Scientist: The target is a secreted protein from Salinispora: MLLAATSVFAVALGFPGAAQADVVAQQNPDDVSIQSQDVWTEYWEGANLIGIGKFNADPVDAIPGDSIQACDYYPDGWRVEVRMDINPTGTWETDRVATTHGHKSPYCSPWEGGNLAEETPVLVKVCKVLDDSEEHCEDPVPGWA

The starting antibody Fv, numbered sequentially along each chain, is: VH: QVQLQESGAEVMKPGASVKISCKATGYSITDYAMEWVKQRPGHGLEWIGEIKPSNGKTYYNEKFKGKATFTADTSSNTAYMQLSSLTSEDSAVYYCARRDGGMDYWGQGTTLTVSS VL: DIELTQSPATLSVTPGDSVSLSCRASQSIGNVLHWYQQKSHESPRLLIKYATYRESGIPSRFSGSGSGTDFTLSINSVETEDFGMYFCQQLSTKPFTFGGGTKLEIK

Structure prediction before any mutation:
Amino acid sequence: MLLAATSVFAVALGFPGAAQADVVAQQNPDDVSIQSQDVWTEYWEGANLIGIGKFNADPVDAIPGDSIQACDYYPDGWRVEVRMDINPTGTWETDRVATTHGHKSPYCSPWEGGNLAEETPVLVKVCKVLDDSEEHCEDPVPGWA
Amino acid sequence: QVQLQESGAEVMKPGASVKISCKATGYSITDYAMEWVKQRPGHGLEWIGEIKPSNGKTYYNEKFKGKATFTADTSSNTAYMQLSSLTSEDSAVYYCARRDGGMDYWGQGTTLTVSS
Amino acid sequence: DIELTQSPATLSVTPGDSVSLSCRASQSIGNVLHWYQQKSHESPRLLIKYATYRESGIPSRFSGSGSGTDFTLSINSVETEDFGMYFCQQLSTKPFTFGGGTKLEIK
Repeated sequence: MLLAATSVFAVALGFPGAAQADVVAQQNPDDVSIQSQDVWTEYWEGANLIGIGKFNADPVDAIPGDSIQACDYYPDGWRVEVRMDINPTGTWETDRVATTHGHKSPYCSPWEGGNLAEETPVLVKVCKVLDDSEEHCEDPVPGWA
Repeated sequence: QVQLQESGAEVMKPGASVKISCKATGYSITDYAMEWVKQRPGHGLEWIGEIKPSNGKTYYNEKFKGKATFTADTSSNTAYMQLSSLTSEDSAVYYCARRDGGMDYWGQGTTLTVSS
Repeated sequence: DIELTQSPATLSVTPGDSVSLSCRASQSIGNVLHWYQQKSHESPRLLIKYATYRESGIPSRFSGSGSGTDFTLSINSVETEDFGMYFCQQLSTKPFTFGGGTKLEIK
């Protein structure tokens, strides 16, 4: 099964001079060997790591499978929010959220889980969020349950 | 079985340039940032910088700006580092490494010797 | 740049001993600290990421702890294959920096 979700458009609005998040994991739609794939996607501003979004496909020790976590590493009053689109169709739909809301950095949210069928495609993005009124997100990164 | 295979050892004269390759197998380089690290006896490990092959974006340690230049060829799944204006201070082992949070896979290292 | 100071520089131990290696950051880096092992004539090998998360395939005798500025790598019951260099690395702020290393050697 192939997922053709390699063309993801995200606009880093309102971030003059901010460094783009590093893309640490992507799925190539022509790679038929992919079984499951975690995501670690990072939000950077200049030289500073602001936050990380994680998707864990398979259980590892105490970390549940098919789950996401948001980590906030920078004390700037913004929260880090990780959003997941399950079975993406080309129009973004947030199906699952992990957030650092209400906590001072450094902080990682609980893992937000739920069972997904094996080989379920997902898109995961990390966002920096202020007051529910302003957000800046990195490009989504593909993963697989 | 992710593997990073670097080009072979180089012996160079001062003032020359060298280009070190890092070929990835077992994954697409467009999926992760590629890091470059220098190791010299007595100086430990130094981060040179990184390239994100998906979009060609680079970030250089200020210490290496003007010394190192990163490129990537996604069609051959290979990252490159060029070192220019070589001096004896550039004699070292150079590693490429994939970054997935930490640097989880490393090349075997390329030994560069610069001597007059 | 964030400086990482590792101590001790050298640990001489007998297989079966348990040891702790220290890494101290010049400013808070949260938990964005990784540990690597480098054996003679080999590339570094990732052991622990984000201070406490053991990488897949790493024996359970390795563990990490700490946050902020003080971090520890613990090896419970050292085996002969564990001798070599150990480096910490911070990824909180670019440039990424490594500690100077701790050499674990046989007594």

Every structure, gain, loss and tie here is a computational estimate, not a measurement.

Light L91, in CDR-L3, only grazes target W44 and L49. Does L91G strengthen the predicted hold on the target?

Colleague: Yes, predicted binding strengthens, making this mutant the current lead. Glycine hardly reaches those residues either, but the antibody resettles: light Y53 hydrogen-bonds to target K54, and light R54 pairs with target D61. Removing bulk may allow a better fit.

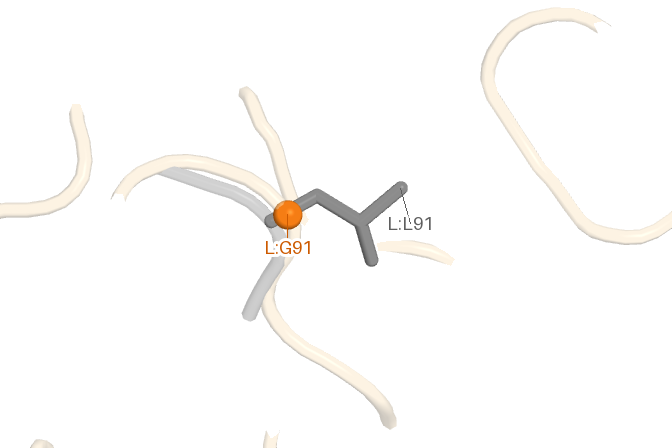
Light L91G, with no target residue near enough to draw; close-ups show old side chains in gray, new ones in orange and target residues in blue. Here and below, any dashes link polar atoms that lie close in one sampled model; the text goes by what most predictions agree on, which may be fewer bonds.

Scientist: Light S92 shares a backbone hydrogen bond with target L49. Does S92L cost any predicted binding?

Colleague: No, it gains, and we keep it. The backbone bond survives and leucine lies against target Y73. Covering that ring plausibly outweighs losing light R54's salt bridge.

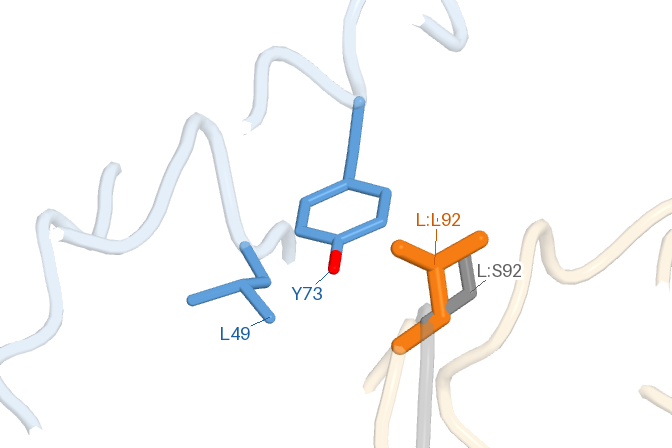
Light S92L beside target L49 and Y73.

Scientist: Heavy R99, in CDR-H3, forms a salt bridge with target E42, while light I29 has no steady contact. How would heavy R99G with light I29V fare?

Colleague: Likely worse than the current lead. Neither new residue holds the target. Losing the charge pair is the obvious suspect, though the replacements aren't tested separately.

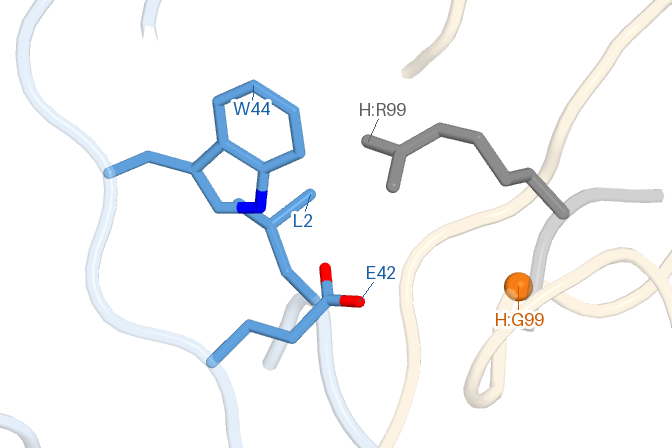
Heavy R99G with target L2, E42 and W44.

Scientist: Light N31, in CDR-L1, touches target Y73 and hydrogen-bonds to it. Is N31D predicted to outperform the current lead?

Colleague: It is, and it takes over. Aspartate keeps both contacts, and its charge may make it a better hydrogen-bond acceptor. The repositioning could also help: light Y53 reaches target D38 and V60, and light R54 regains target D61.

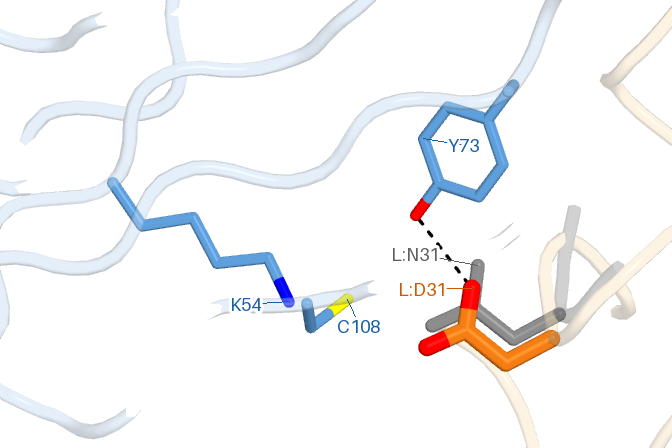
Light N31D among target K54, Y73 and C108.

Scientist: Light G91 still only skims target W44 and L49. Would going back with G91L bind less well in the model?

Colleague: Yes, less well, so glycine stays. Leucine adds no real contact, and light Y53 loses target D38 and V60. Bulk here seems to alter how the rest of the light chain sits.

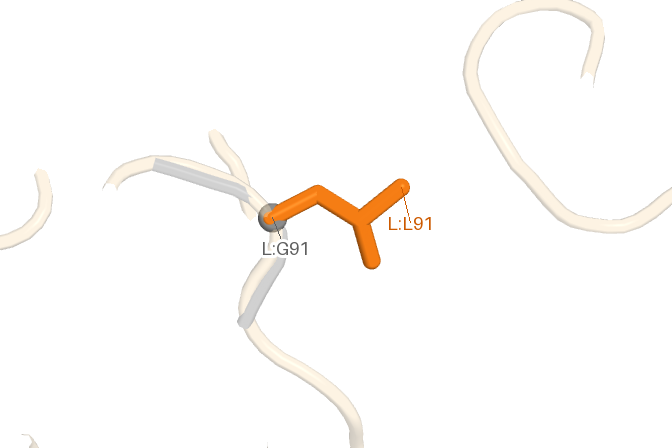
Light G91L, with the old binder laid onto the new pose and no target residue near enough to draw.

Scientist: Heavy Y59, in CDR-H2, rests against target A47. Does Y59F tighten predicted binding?

Colleague: No, it stays roughly where it was, and we keep tyrosine. Phenylalanine makes the same contact, although light T93 slips off target A47. The hydroxyl appears dispensable.

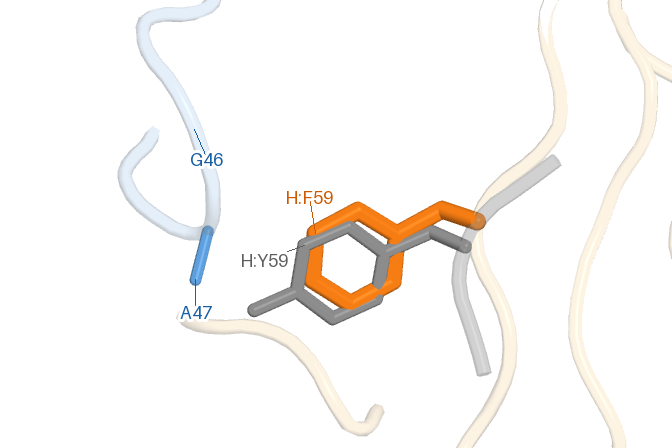
Heavy Y59F near target G46 and A47.

Scientist: Light K94 leans on target W44 and A47 and shares a backbone hydrogen bond with A47. Does K94T carry a predicted cost?

Colleague: No, binding holds, though the current lead stands. Threonine keeps W44 and the backbone bond. Close packing with target A47 fades, both here and at heavy Y59, while light D31 pairs with target K54. Lysine's charge seems unnecessary.

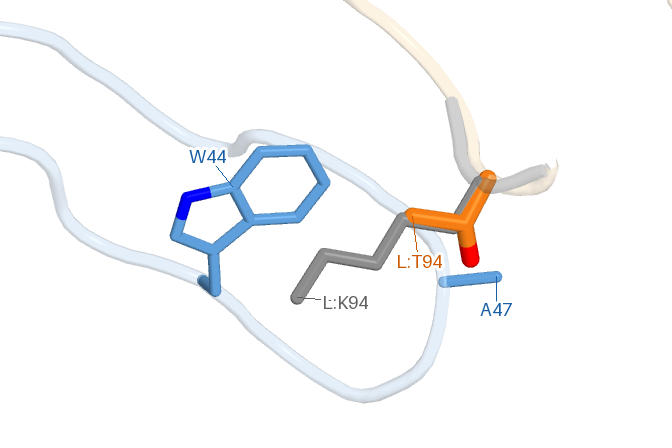
Light K94T by target W44 and A47, with the old binder laid onto the new pose.

Scientist: Back to heavy Y59 and its contact with target A47. How would Y59I compare?

Colleague: Likely on par, so it isn't adopted. Isoleucine merely brushes target G46, light T93 loses target A47, and the light D31 bridge to target K54 appears again. Even the ring seems to contribute little.

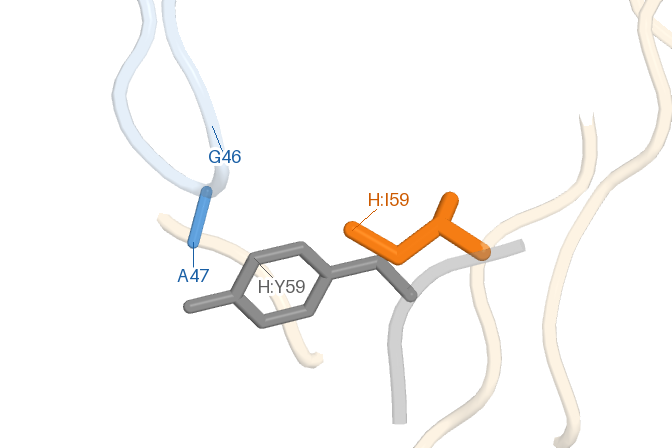
Heavy Y59I near target G46 and A47.

Scientist: Take light K94 again, with its backbone bond to target A47 and its contact with W44. Does K94S beat the current lead in the predictions?

Colleague: No, it falls far short. Serine touches A47 but loses W44 and the backbone bond, while light Y53 and R54 lose target D38, V60 and D61. New contacts elsewhere, including light D31 with target K54, don't compensate. Since threonine is tolerated, this position probably needs enough carbon to rest on the tryptophan and steady the backbone.

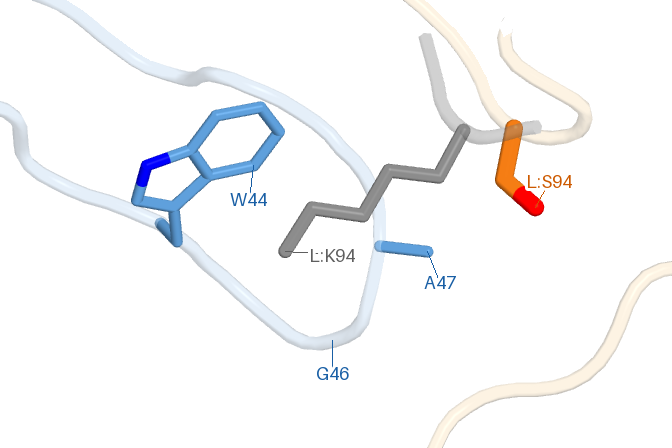
Light K94S with target W44, G46 and A47.

Scientist: Heavy G101 hardly touches target E42, and light G30 just grazes target P106. Would heavy G101A with light G30S be expected to bind less well?

Colleague: No, better, and both carry forward. Alanine meets target W40, while serine and light Y50 settle against target Y73. Light Y53 and R54 lose target D38, V60 and D61, so those contacts aren't essential. Filling small gaps beside two aromatic residues may explain the gain, but neither replacement can take sole credit.

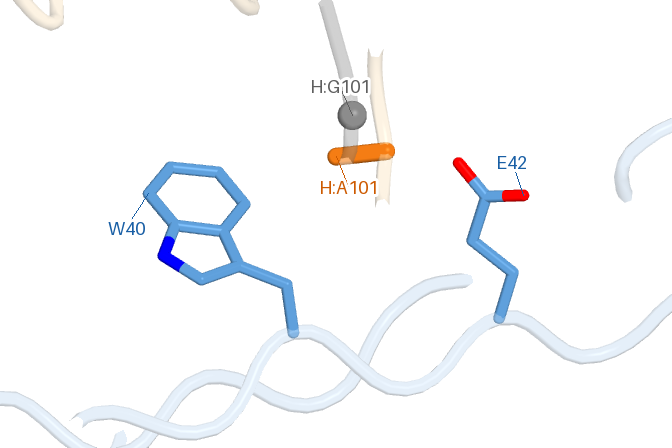
Heavy G101A beside target W40 and E42.

Scientist: Light Y50, in CDR-L2, contacts target W40, I52 and Y73 and hydrogen-bonds to E42. Does Y50N strengthen modelled binding?

Colleague: No, it is about level, and tyrosine stays. Asparagine keeps W40 and hydrogen-bonds to Y73, giving up I52 and E42. As the antibody shifts, heavy D100 engages target W40 and heavy D31 reaches target P142, perhaps offsetting the missing ring.

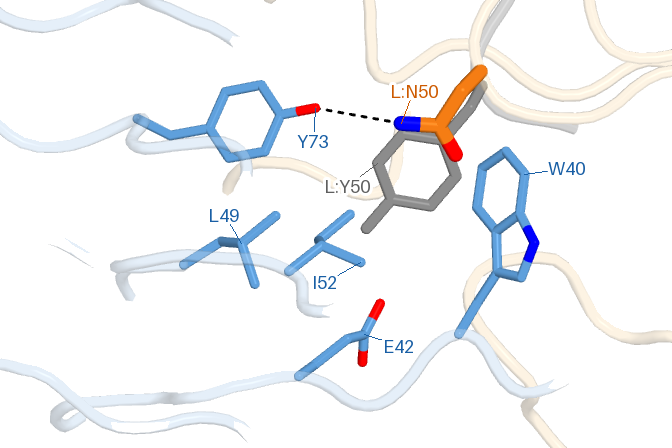
Light Y50N among target W40, E42, L49, I52 and Y73.

Scientist: Heavy R99 pairs with target E42, and light L92 touches target L49 and Y73, with a backbone bond to L49. Do heavy R99W and light L92F together cost predicted binding?

Colleague: There is no cost, but no gain to keep. Tryptophan lies against E42 and hydrogen-bonds to it. Phenylalanine retains Y73 and the backbone bond, with less packing on L49, and light T93 bonds to target A47's backbone. A neutral donor may suffice for E42, though one replacement could mask the other.

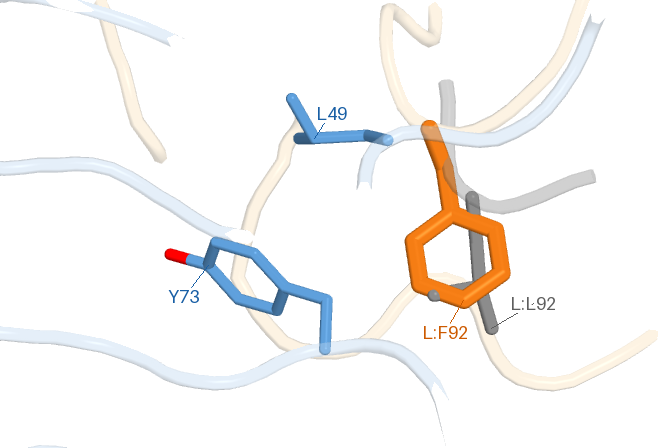
Light L92F beside target L49 and Y73.

Scientist: Light V32 nestles against target L49 and Y73. How would V32I do?

Colleague: Likely worse than the current lead. Isoleucine keeps both contacts, but light Y50 comes off target Y73. One extra carbon may be enough to crowd this spot.

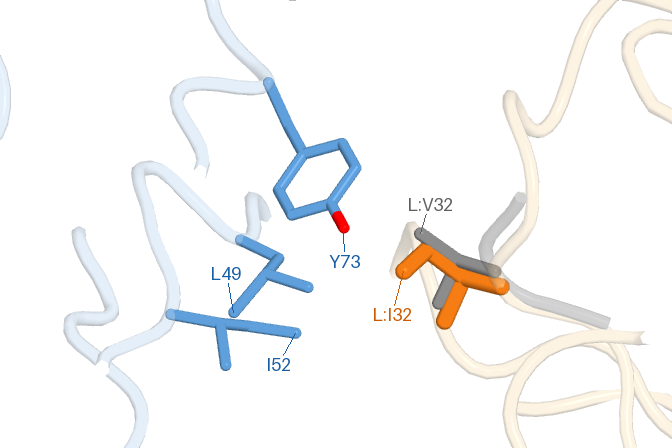
Light V32I with target L49, I52 and Y73.

Scientist: Heavy A101 sits against target W40. Is A101L predicted to outperform the current lead?

Colleague: No, it underperforms. Leucine touches target W40 and E42, but light K49 loses W40. The larger group probably disrupts the fit, and it puts a greasy surface beside a charged residue.

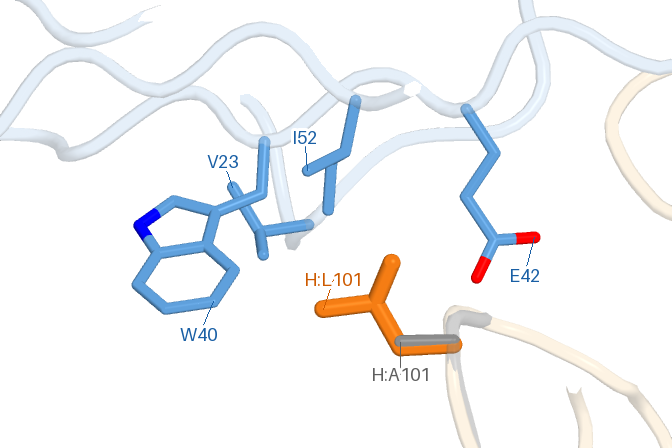
Heavy A101L among target V23, W40, E42 and I52, with the old binder laid onto the new pose.

Scientist: Return to light V32, against target L49 and Y73. Would the flexible V32M bind less well in the model?

Colleague: Yes, far less well. Methionine also reaches target I52, yet light Y50 again loses target Y73. Flexibility apparently can't make up for the added length.

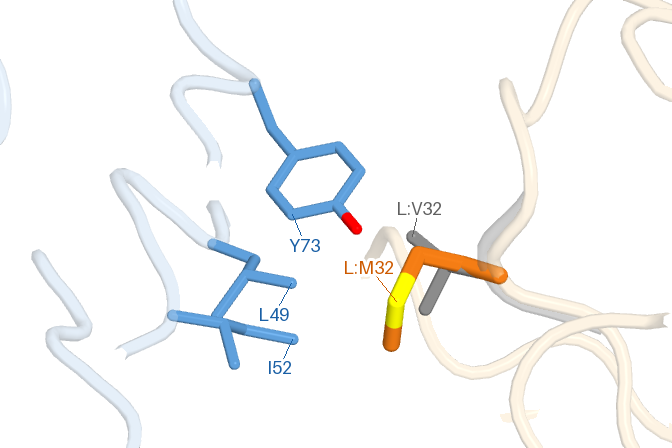
Light V32M with target L49, I52 and Y73.

Scientist: Does putting a ring against those same residues, with light V32F, strengthen predicted binding?

Colleague: No, it gets much weaker. Phenylalanine touches target L49, I52 and Y73, but light S30 and D31 lose Y73, hydrogen bond included. All three larger residues displace neighbors from that tyrosine, suggesting little room beyond valine.

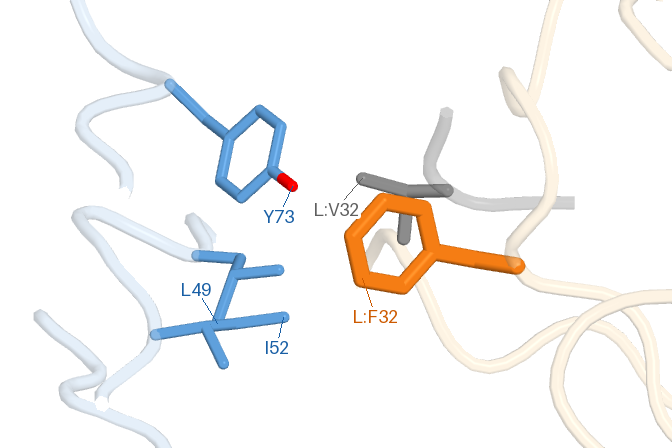
Light V32F with target L49, I52 and Y73.

Scientist: Light K49, in the framework, lies against target W40. Does K49I cost anything in the predictions?

Colleague: Yes, it loses ground. Isoleucine still touches W40, and light Y53 gains a hydrogen bond to target K54, so the contacts don't explain the drop. Lysine's long, positively charged side chain may suit the aromatic face better.

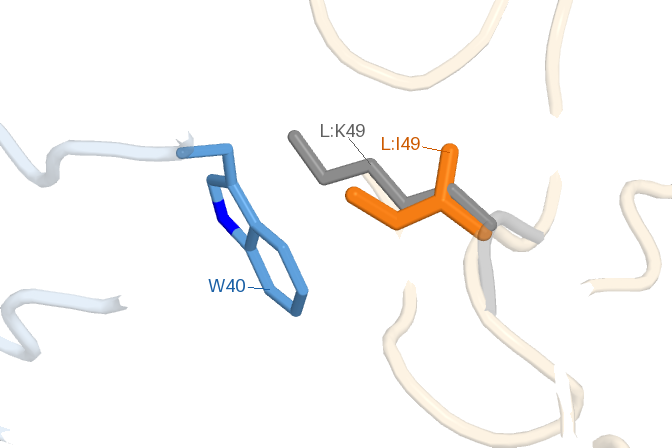
Light K49I beside target W40.

Scientist: Which design comes out best overall?

Colleague: The one with heavy G101A and light G30S, N31D, L91G and S92L. It is predicted to bind far better than the start, with a confidently modelled interface: VH: QVQLQESGAEVMKPGASVKISCKATGYSITDYAMEWVKQRPGHGLEWIGEIKPSNGKTYYNEKFKGKATFTADTSSNTAYMQLSSLTSEDSAVYYCARRDAGMDYWGQGTTLTVSS VL: DIELTQSPATLSVTPGDSVSLSCRASQSISDVLHWYQQKSHESPRLLIKYATYRESGIPSRFSGSGSGTDFTLSINSVETEDFGMYFCQQGLTKPFTFGGGTKLEIK

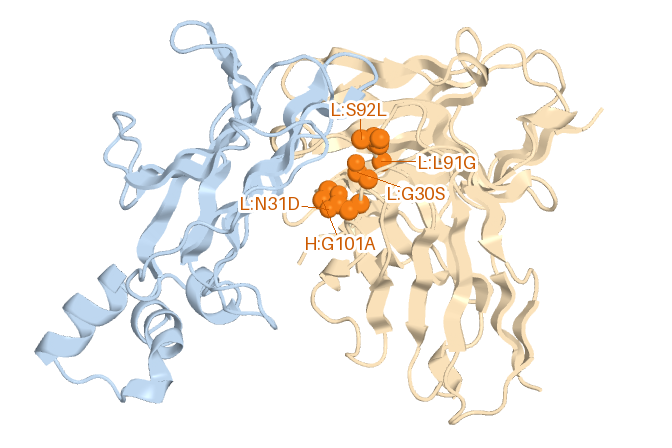
The whole final complex, with the target pale blue, the binder pale orange and side chains that differ from the start as orange spheres.

Scientist: So what does this target want from a binder?

Colleague: The predictions favor a close fit around its aromatic residues. Target Y73 is surrounded by light S30, D31, V32, Y50 and L92, with aspartate providing a hydrogen bond and leucine nonpolar cover. Target W40 takes small heavy A101 alongside light K49, Y50 and Y53. Target W44 meets light F96 and either lysine or threonine at light 94.

They also favor keeping the backbone bonds from light 92 and 94 to target L49 and A47, and a polar partner for target E42 at heavy 99, such as arginine. Heavy 59 and light 50 tolerate some change. They argue against enlarging light V32 or heavy A101, and against leucine at light 91, serine at light 94 or isoleucine at light 49. Touching more of the target is no advantage in these models when it pushes neighboring residues out of place.